# Substitutions in an antibody Fv designed against an ArsR/SmtB family regulator

The starting design was an antibody Fv that rested its heavy and light chains against neighbouring loops and helices of a bacterial ArsR/SmtB family metalloregulatory transcription factor. Nothing was measured in the laboratory: all structures and outcomes were computed.

Target: MQNEAALFKVLSDQTRLRMAVLLASHGETCVCRLAEALDEPDYKVSRHLGIMRSSGMVEARREGTWMYYKLVEPRHRLEECLQGCFRDCLAKHKTIKADMNRLEKATCAK

Starting design: VH: EVQLVESGGGLVQPGGSLRLSCAASGFTFSSYGMHWVRQAPGKGLEWVARILSGDGYTRYADSVKGRFTISADTSKNTAYLQMNSLRAEDTAVYYCSRYLSGNGVYFGVWGQGTLVTVSS VL: DIQMTQSPSSLSASVGDRVTITCRASQDIGYNLAWYQQKPGKAPKLLIYSATSLQSGVPSRFSGSRSGTDFTLTISSLQPEDFATYYCQQSYSFPPTFGQGTKVEIK

Backbone model:
Amino acid sequence: MQNEAALFKVLSDQTRLRMAVLLASHGETCVCRLAEALDEPDYKVSRHLGIMRSSGMVEARREGTWMYYKLVEPRHRLEECLQGCFRDCLAKHKTIKADMNRLEKATCAK
Amino acid sequence: EVQLVESGGGLVQPGGSLRLSCAASGFTFSSYGMHWVRQAPGKGLEWVARILSGDGYTRYADSVKGRFTISADTSKNTAYLQMNSLRAEDTAVYYCSRYLSGNGVYFGVWGQGTLVTVSS
Amino acid sequence: DIQMTQSPSSLSASVGDRVTITCRASQDIGYNLAWYQQKPGKAPKLLIYSATSLQSGVPSRFSGSRSGTDFTLTISSLQPEDFATYYCQQSYSFPPTFGQGTKVEIK
């Protein structure tokens, strides 16, 4: 149960949980748009994404000056079910709806 | 160098059985879920089945559930599709495929396909 | 299941033409969409992933865009090797589903 417990520890943080739901619903997203969605500084979002990446939950891709993140392909049924729950159960939560609205409107003006 | 090669297609009577193989090379087979996607002559693409890399959990299209079984043998770098109780509507080219690493859940690697014809 | 509806079913175009193909999802899928090219007797080839991202090795004349649940594949200047059938595919939820295809023919 160590691997399963580690997965839930990553998701126990509200910021990481919100990002997991955004990535499941929106798809691959750059750090800037995630930061605007969460109304958080880029460096804080990047730190959380690093934790999620180290746990094997997300992958990163560089394109020019932008870093993009996505949820990894599920390897086990638990991962598949969780990603489904993010889309089907949590995407309608008021916090996530607000996050998605900011994500869609994000301009990434720096 | 990443390759998937399907085999085992052919002509079979309705109600018959056939086993397709998908030989993989050029990548760590045990790291990827394997899929079968089929295409009836002159028609579009239909996803058929998938097996997860880590626990072997399987999913099937409703049209084949109960009749087809996907499996994998990591010692042989090979995925299989056992097709039972075949029907005329199962006539198609069968492709094996896997997702492309780093680009999400999209079919980036395909075999050449193997034709299955179900006819009297 | 999420239905993907492509239009047109076929089109005729000349080399050099700008070609657009559309795909509509039956529900919001975000950017979870791919475009594939298939030539007769060959397997599909991935062109665009995440709705707008060009797969490595694909010519820059191909591009993808999203407006809500409507997705567009654009070929800015059609080349002889682009005559093929094109499919969209959603990757939002299981099972993955494909549009019915759009055949692009030479005029």

Numbering is sequential along each chain rather than by an antibody scheme. Binder residues are marked heavy or light; unmarked residues are the target's.

The heavy chain covered the stretch from Glu73 to Glu80, with CDR-H2 following the backbone at Arg75, and heavy Arg50 and Arg59 forming salt bridges with Glu80. The light chain met Ser25, His26, Arg87 and Glu104. Each mutant was made from, and compared with, the best design so far, termed the baseline.

## 1. Heavy L52I/G54T

For heavy L52I/G54T, the predicted binding verdict was strongly unfavorable. Heavy Leu52 had rested against Arg75 and His76, while heavy Gly54 made a backbone hydrogen bond with Arg75. The mutant could not be placed reliably, and the effects of the two β-branched residues could not be separated.

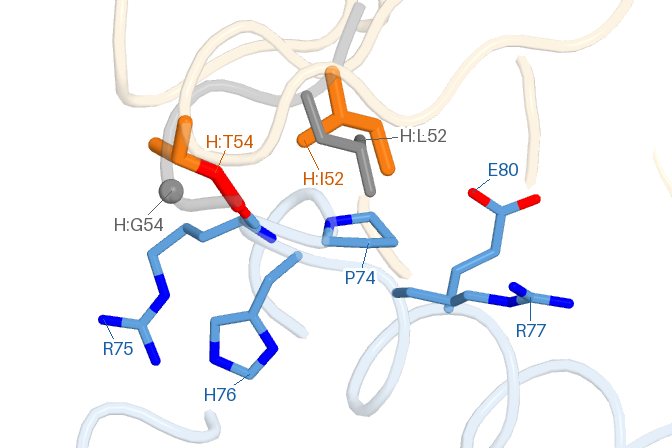
Heavy L52I/G54T near Arg75, His76 and Arg77, with old side chains in gray, new ones in orange and target residues in blue. In every panel, a dashed line is a polar contact in that particular model; some don't hold up in repeat predictions, and the text doesn't count them.

## 2. Heavy Y99V and light Y92L

With heavy Y99V and light Y92L, modelled association was on par with the baseline. The smaller heavy Val99 only grazed Glu73, and light Leu92 exchanged the tyrosine's contacts with Arg87 for packing against Asp88. New backbone bonds from heavy Ser30 and Gly102 may have offset losses at heavy Gly33 and light Asn32.

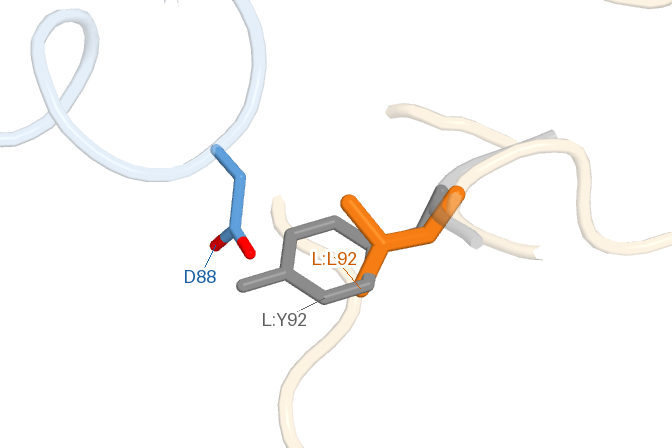
Light Y92L beside Asp88, with the earlier binder superposed on the new pose.

## 3. Heavy G33Y

With heavy G33Y, predicted affinity fell sharply. The glycine backbone had hydrogen-bonded to Glu73, and no dependable pose emerged with tyrosine. So close an approach probably left little room for a bulky side chain.

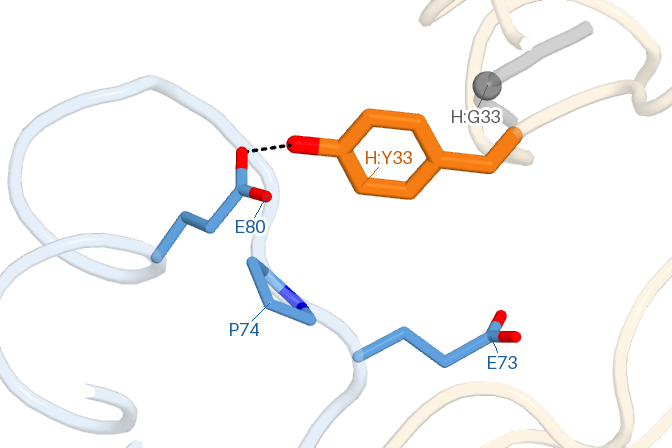
Heavy G33Y with Glu73, Pro74 and Glu80.

## 4. Heavy D55A and light Y31N

Heavy D55A with light Y31N was computed to be highly unfavorable for binding. Heavy Asp55 had bonded to the backbones of Arg75 and Arg77 and lain against His76; light Tyr31 had held His26 through packing and a backbone bond. The pose became uncertain, and either substitution could have been responsible.

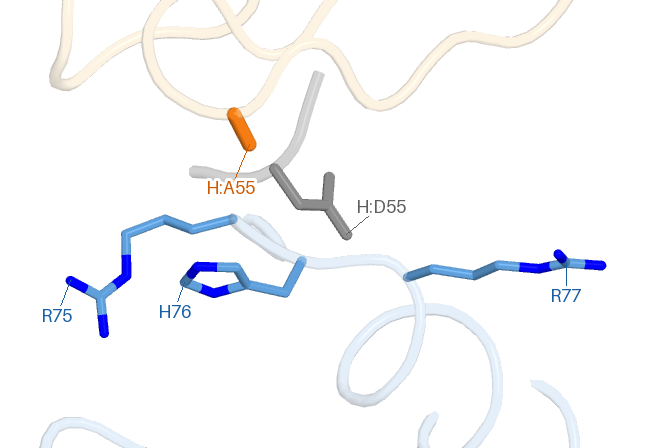
Heavy D55A, superposed on the earlier pose, with Arg75, His76 and Arg77.

## 5. Heavy G54S/Y99F

There was reason to expect that heavy G54S/Y99F made binding much weaker. Heavy Ser54 kept the backbone bond to Arg75 and added packing there and at His76, while heavy Phe99 still lay against Glu73. Heavy Asp55 lost its bond to Arg75, but these modest changes did not explain so large a decline.

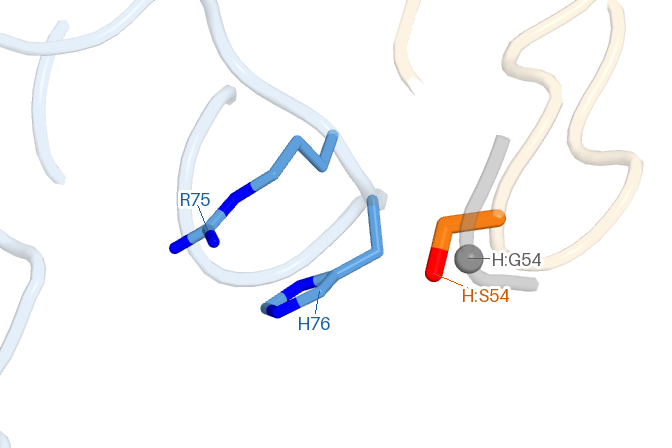
Heavy G54S beside Arg75 and His76.

## 6. Heavy D55N

Given heavy D55N, binding was expected to be greatly diminished. Asparagine is nearly the same shape as aspartate, yet no reliable pose remained. This suggested a need for the carboxylate, which can accept hydrogen bonds from backbone amides and complement the charge of Arg75 and Arg77.

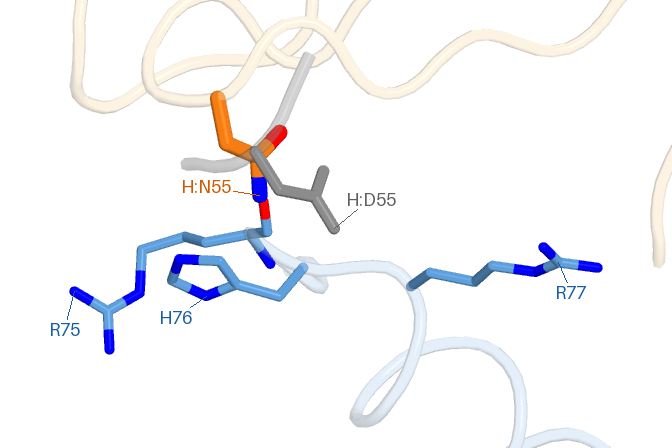
Heavy D55N, superposed on the earlier pose, alongside Arg75, His76 and Arg77.

## 7. Light P95T

For light P95T, the computed binding verdict was favorable, and this mutant became the baseline. Neither proline nor threonine touched the target consistently, but new hydrogen bonds joined light Tyr31 to Ser25, light Asn32 to Ala24, and light Tyr92 to Asp88. Removing the rigid proline may have let CDR-L3 and its neighbouring loop settle differently.

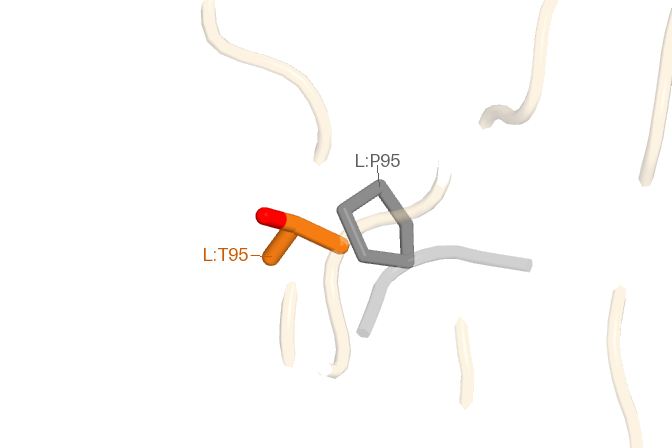
Light P95T, with no target residue near enough to be drawn.

## 8. Heavy S101P and light S53F

For the binder carrying heavy S101P and light S53F, predicted association was favored over the baseline, and both were carried forward. Light Ser53 had made no lasting contact, whereas phenylalanine lay against Arg61, Glu63 and Tyr68; heavy Pro101 gave up the serine's marginal contact with Lys70 and Glu73.

The pose shifted, bringing heavy Tyr57 and Arg59 against Glu80, while light Tyr31 left Ser25 and Glu104 and regained its bond to His26. The added aromatic surface was a plausible contributor, although neither substitution was tested alone.

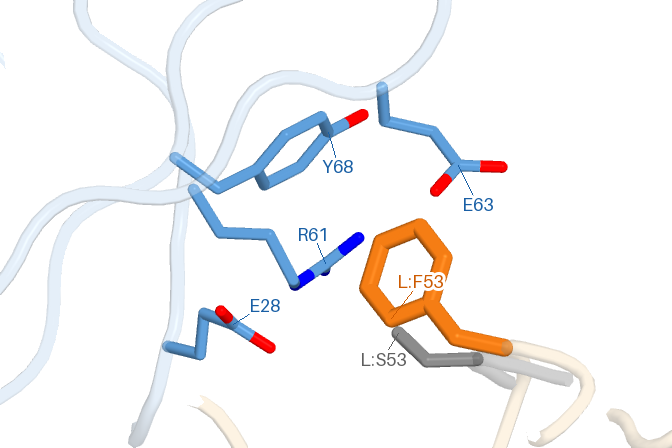
Light S53F among Glu28, Arg61, Glu63 and Tyr68, with the earlier binder superposed on the new pose.

## 9. Heavy S53A and light N32H

With heavy S53A and light N32H, predicted affinity stayed about where it was. Heavy residue 53 only brushed Arg75 in either form. Light His32 bonded to the backbone of Ala24 instead of Ser25 and rested on Gly27, while heavy Gly33 and Asp55 each lost a backbone bond, perhaps cancelling any gain.

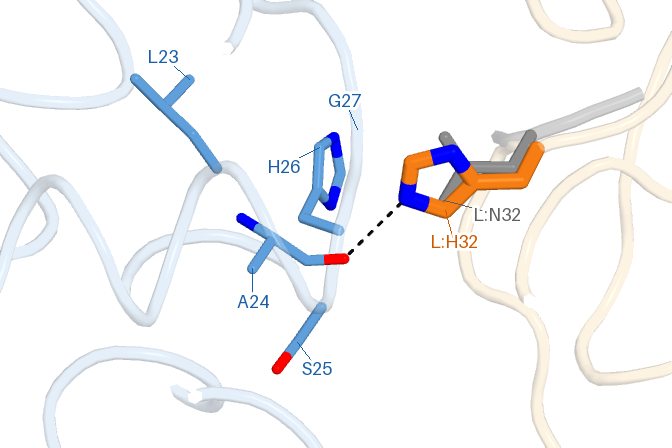
Light N32H beside the segment from Leu23 to Gly27.

## 10. Heavy G33V/D55K

Heavy G33V/D55K was predicted to be very unfavorable for binding, and the mutant had no trustworthy pose. Valine added bulk where glycine had approached Glu73, and lysine brought positive charge toward Arg75 and Arg77. Either could have sufficed, since both positions had already proved sensitive.

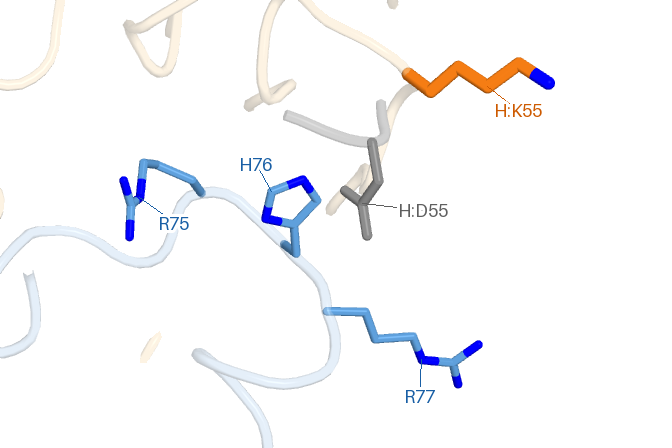
Heavy D55K, superposed on the earlier pose, near Arg75, His76 and Arg77.

## 11. Heavy G54T/G102I

Heavy G54T/G102I was expected to make binding neither stronger nor weaker. Heavy Thr54 kept the backbone bond to Arg75, added another hydrogen bond and contacted His76, although heavy Asp55 lost its Arg75 bond. Heavy Ile102 traded a backbone bond to Lys70 for packing on Arg61. Glycine was therefore not indispensable at heavy position 54, at least in this background.

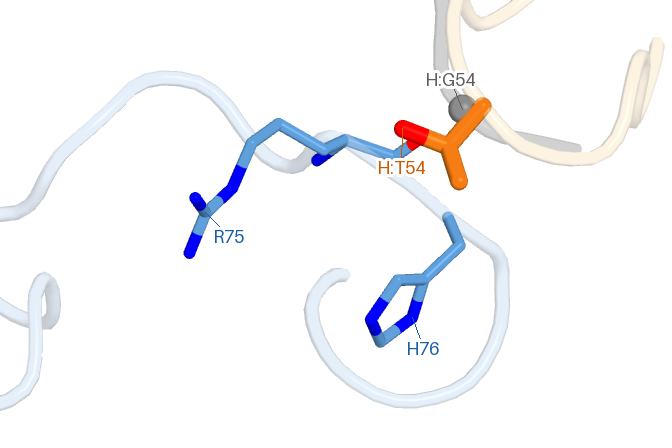
Heavy G54T against Arg75 and His76.

## 12. Heavy H35N/R50N

Given heavy H35N/R50N, modelled binding was diminished. Heavy position 35 made no persistent contact before or after, but the short, neutral heavy Asn50 lost the salt bridge to Glu80, and heavy Tyr57 also left that glutamate. The missing charge pair was the likelier cause, though it was not isolated.

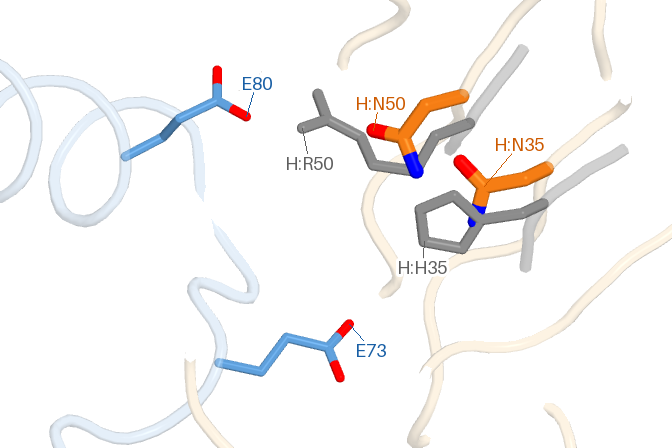
Heavy H35N/R50N with Glu73 and Glu80.

## 13. Light S50D

For light S50D, the predicted binding verdict was unfavorable. The serine had hydrogen-bonded to Glu28; aspartate bonded to its backbone and rested on Gly27. Light Tyr49 and Phe53 gained contact with Glu28 but lost packing on Arg61 and Glu63, respectively, and heavy Tyr57 left Glu80. A second carboxylate beside Glu28 probably suited the site poorly.

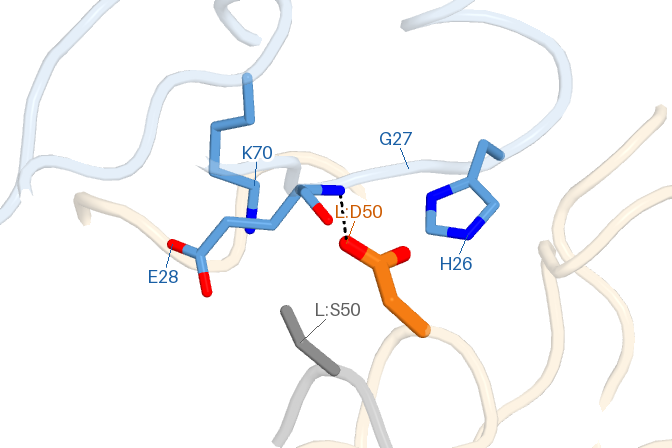
Light S50D near His26, Gly27, Glu28 and Lys70.

## 14. Light N32Y

For the binder carrying light N32Y, computed association was favored, and it became the new baseline. Where asparagine had bonded to the Ser25 backbone, tyrosine bonded to the backbones of Leu23 and Ala24 and to Arg87, and lay against Ala24, His26 and Gly27. Heavy Val105 also gained contact with Glu73, and light Phe53 with Glu28. A long, hydroxyl-tipped ring apparently spanned this site better than asparagine or histidine.

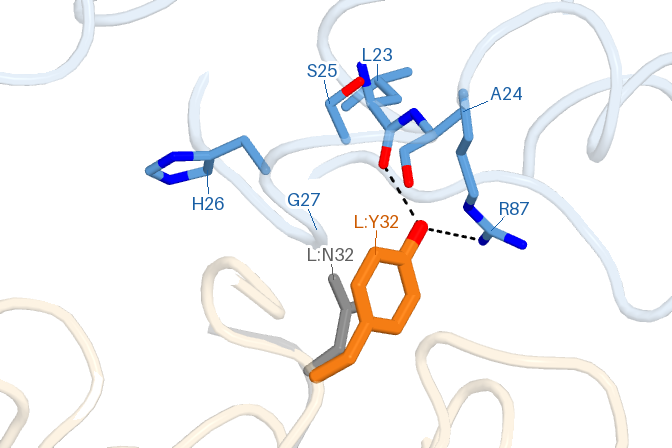
Light N32Y with Arg87 and the segment from Leu23 to Gly27.

## 15. Heavy V105R

With heavy V105R, predicted affinity was essentially unchanged. Arginine replaced the valine's packing on Glu73 with a hydrogen bond to Gln83, but placed positive charge near Arg87, which lost its bond to light Tyr32. Gain and cost appeared to balance.

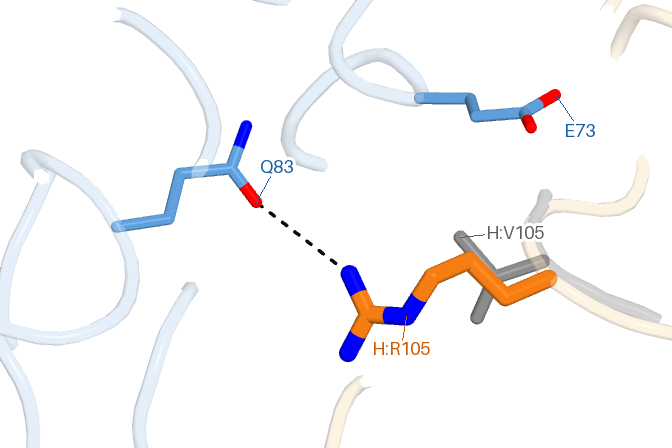
Heavy V105R with Glu73 and Gln83.

## 16. Light Y49E

Light Y49E was computed to be neutral for binding. This framework tyrosine had packed against and hydrogen-bonded to Arg61. Glutamate formed salt bridges with Arg61 and Lys70, but its proximity to the like-charged Glu28 may have cancelled the benefit. Light Phe53 gained contact with Arg61, and heavy Asp55 lost its Arg75 bond.

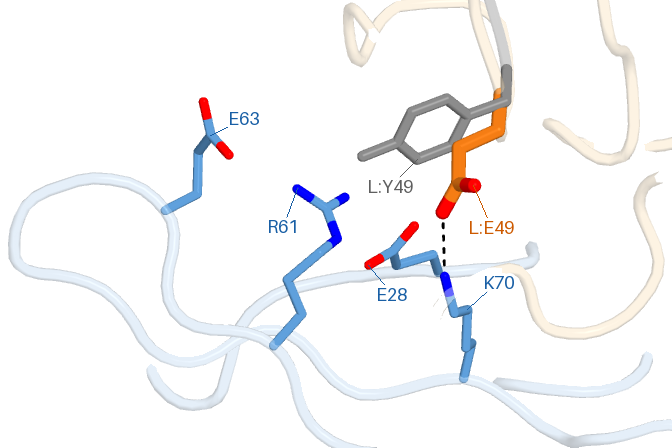
Light Y49E among Glu28, Arg61, Glu63 and Lys70.

## 17. Heavy D55W

There was reason to expect far weaker binding with heavy D55W. Tryptophan lay against Arg75 but made neither of the aspartate's hydrogen bonds. The pose shifted, separating heavy Leu52 from His76 and light Phe53 from Glu28, and breaking the bond from heavy Gly54 to Arg75. Bulk seemed no substitute for the carboxylate.

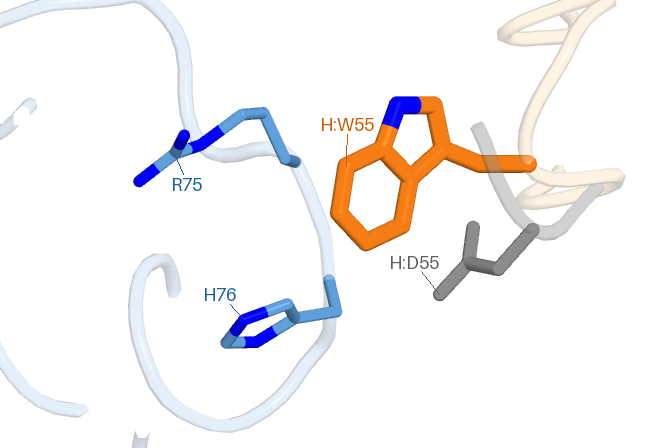
Heavy D55W by Arg75 and His76, with the earlier binder superposed on the new pose.

## 18. Light F94G

Given light F94G, binding was expected to be diminished. The phenylalanine had lain against Glu80, which glycine scarcely reached, and heavy Tyr57 lost its contact there too. New hydrogen bonds from heavy Ser53 to Arg75 and heavy Gly54 to His76 apparently did not compensate for the lost aromatic packing.

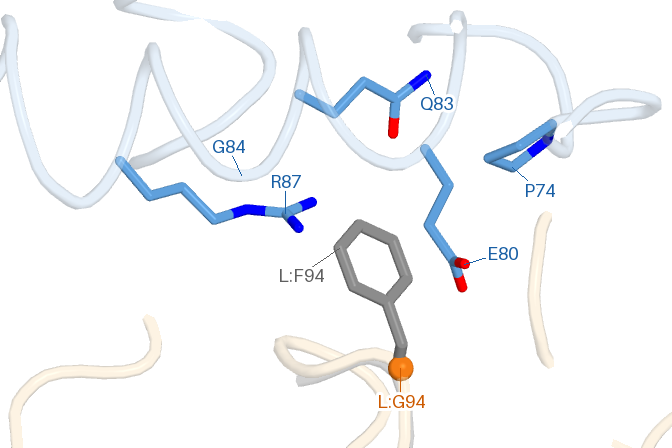
Light F94G near Glu80, Gln83, Gly84 and Arg87.

## What the target favored

The best design combined heavy S101P with light N32Y/S53F/P95T. Its interface was modelled with confidence, and its predicted binding far exceeded that of the starting design.

Final design: VH: EVQLVESGGGLVQPGGSLRLSCAASGFTFSSYGMHWVRQAPGKGLEWVARILSGDGYTRYADSVKGRFTISADTSKNTAYLQMNSLRAEDTAVYYCSRYLPGNGVYFGVWGQGTLVTVSS VL: DIQMTQSPSSLSASVGDRVTITCRASQDIGYYLAWYQQKPGKAPKLLIYSATFLQSGVPSRFSGSRSGTDFTLTISSLQPEDFATYYCQQSYSFTPTFGQGTKVEIK

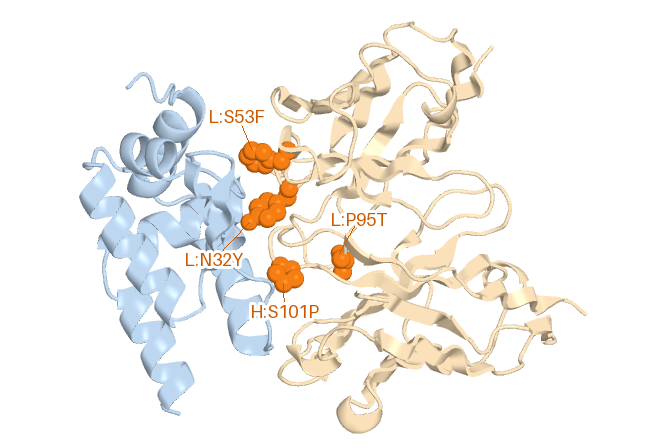
The final complex, with the target in pale blue, the binder in pale orange and substituted side chains as orange spheres.

On the heavy chain, the predictions favored aspartate at position 55 against the Arg75–Arg77 backbone, with leucine retained at 52 and glycine at 33. Glu80 was best served by positive charge from heavy Arg50 and Arg59, together with aromatic packing from heavy Tyr57 and light Phe94.

On the light chain, they favored tyrosine at 32 for the Leu23–Gly27 segment and Arg87, alongside light Tyr31 on His26, and neutral serine at 50 beside Glu28. Threonine at light 95 appeared to help indirectly, while light Phe53 near Tyr68 was supported only together with heavy Pro101.

The predictions argued against replacing heavy Asp55, adding bulk at heavy 33, placing an acid at light 50, or stripping side chains from around Glu80. New charges at heavy 105 and light 49, each with a like-charged target residue nearby, brought no predicted gain.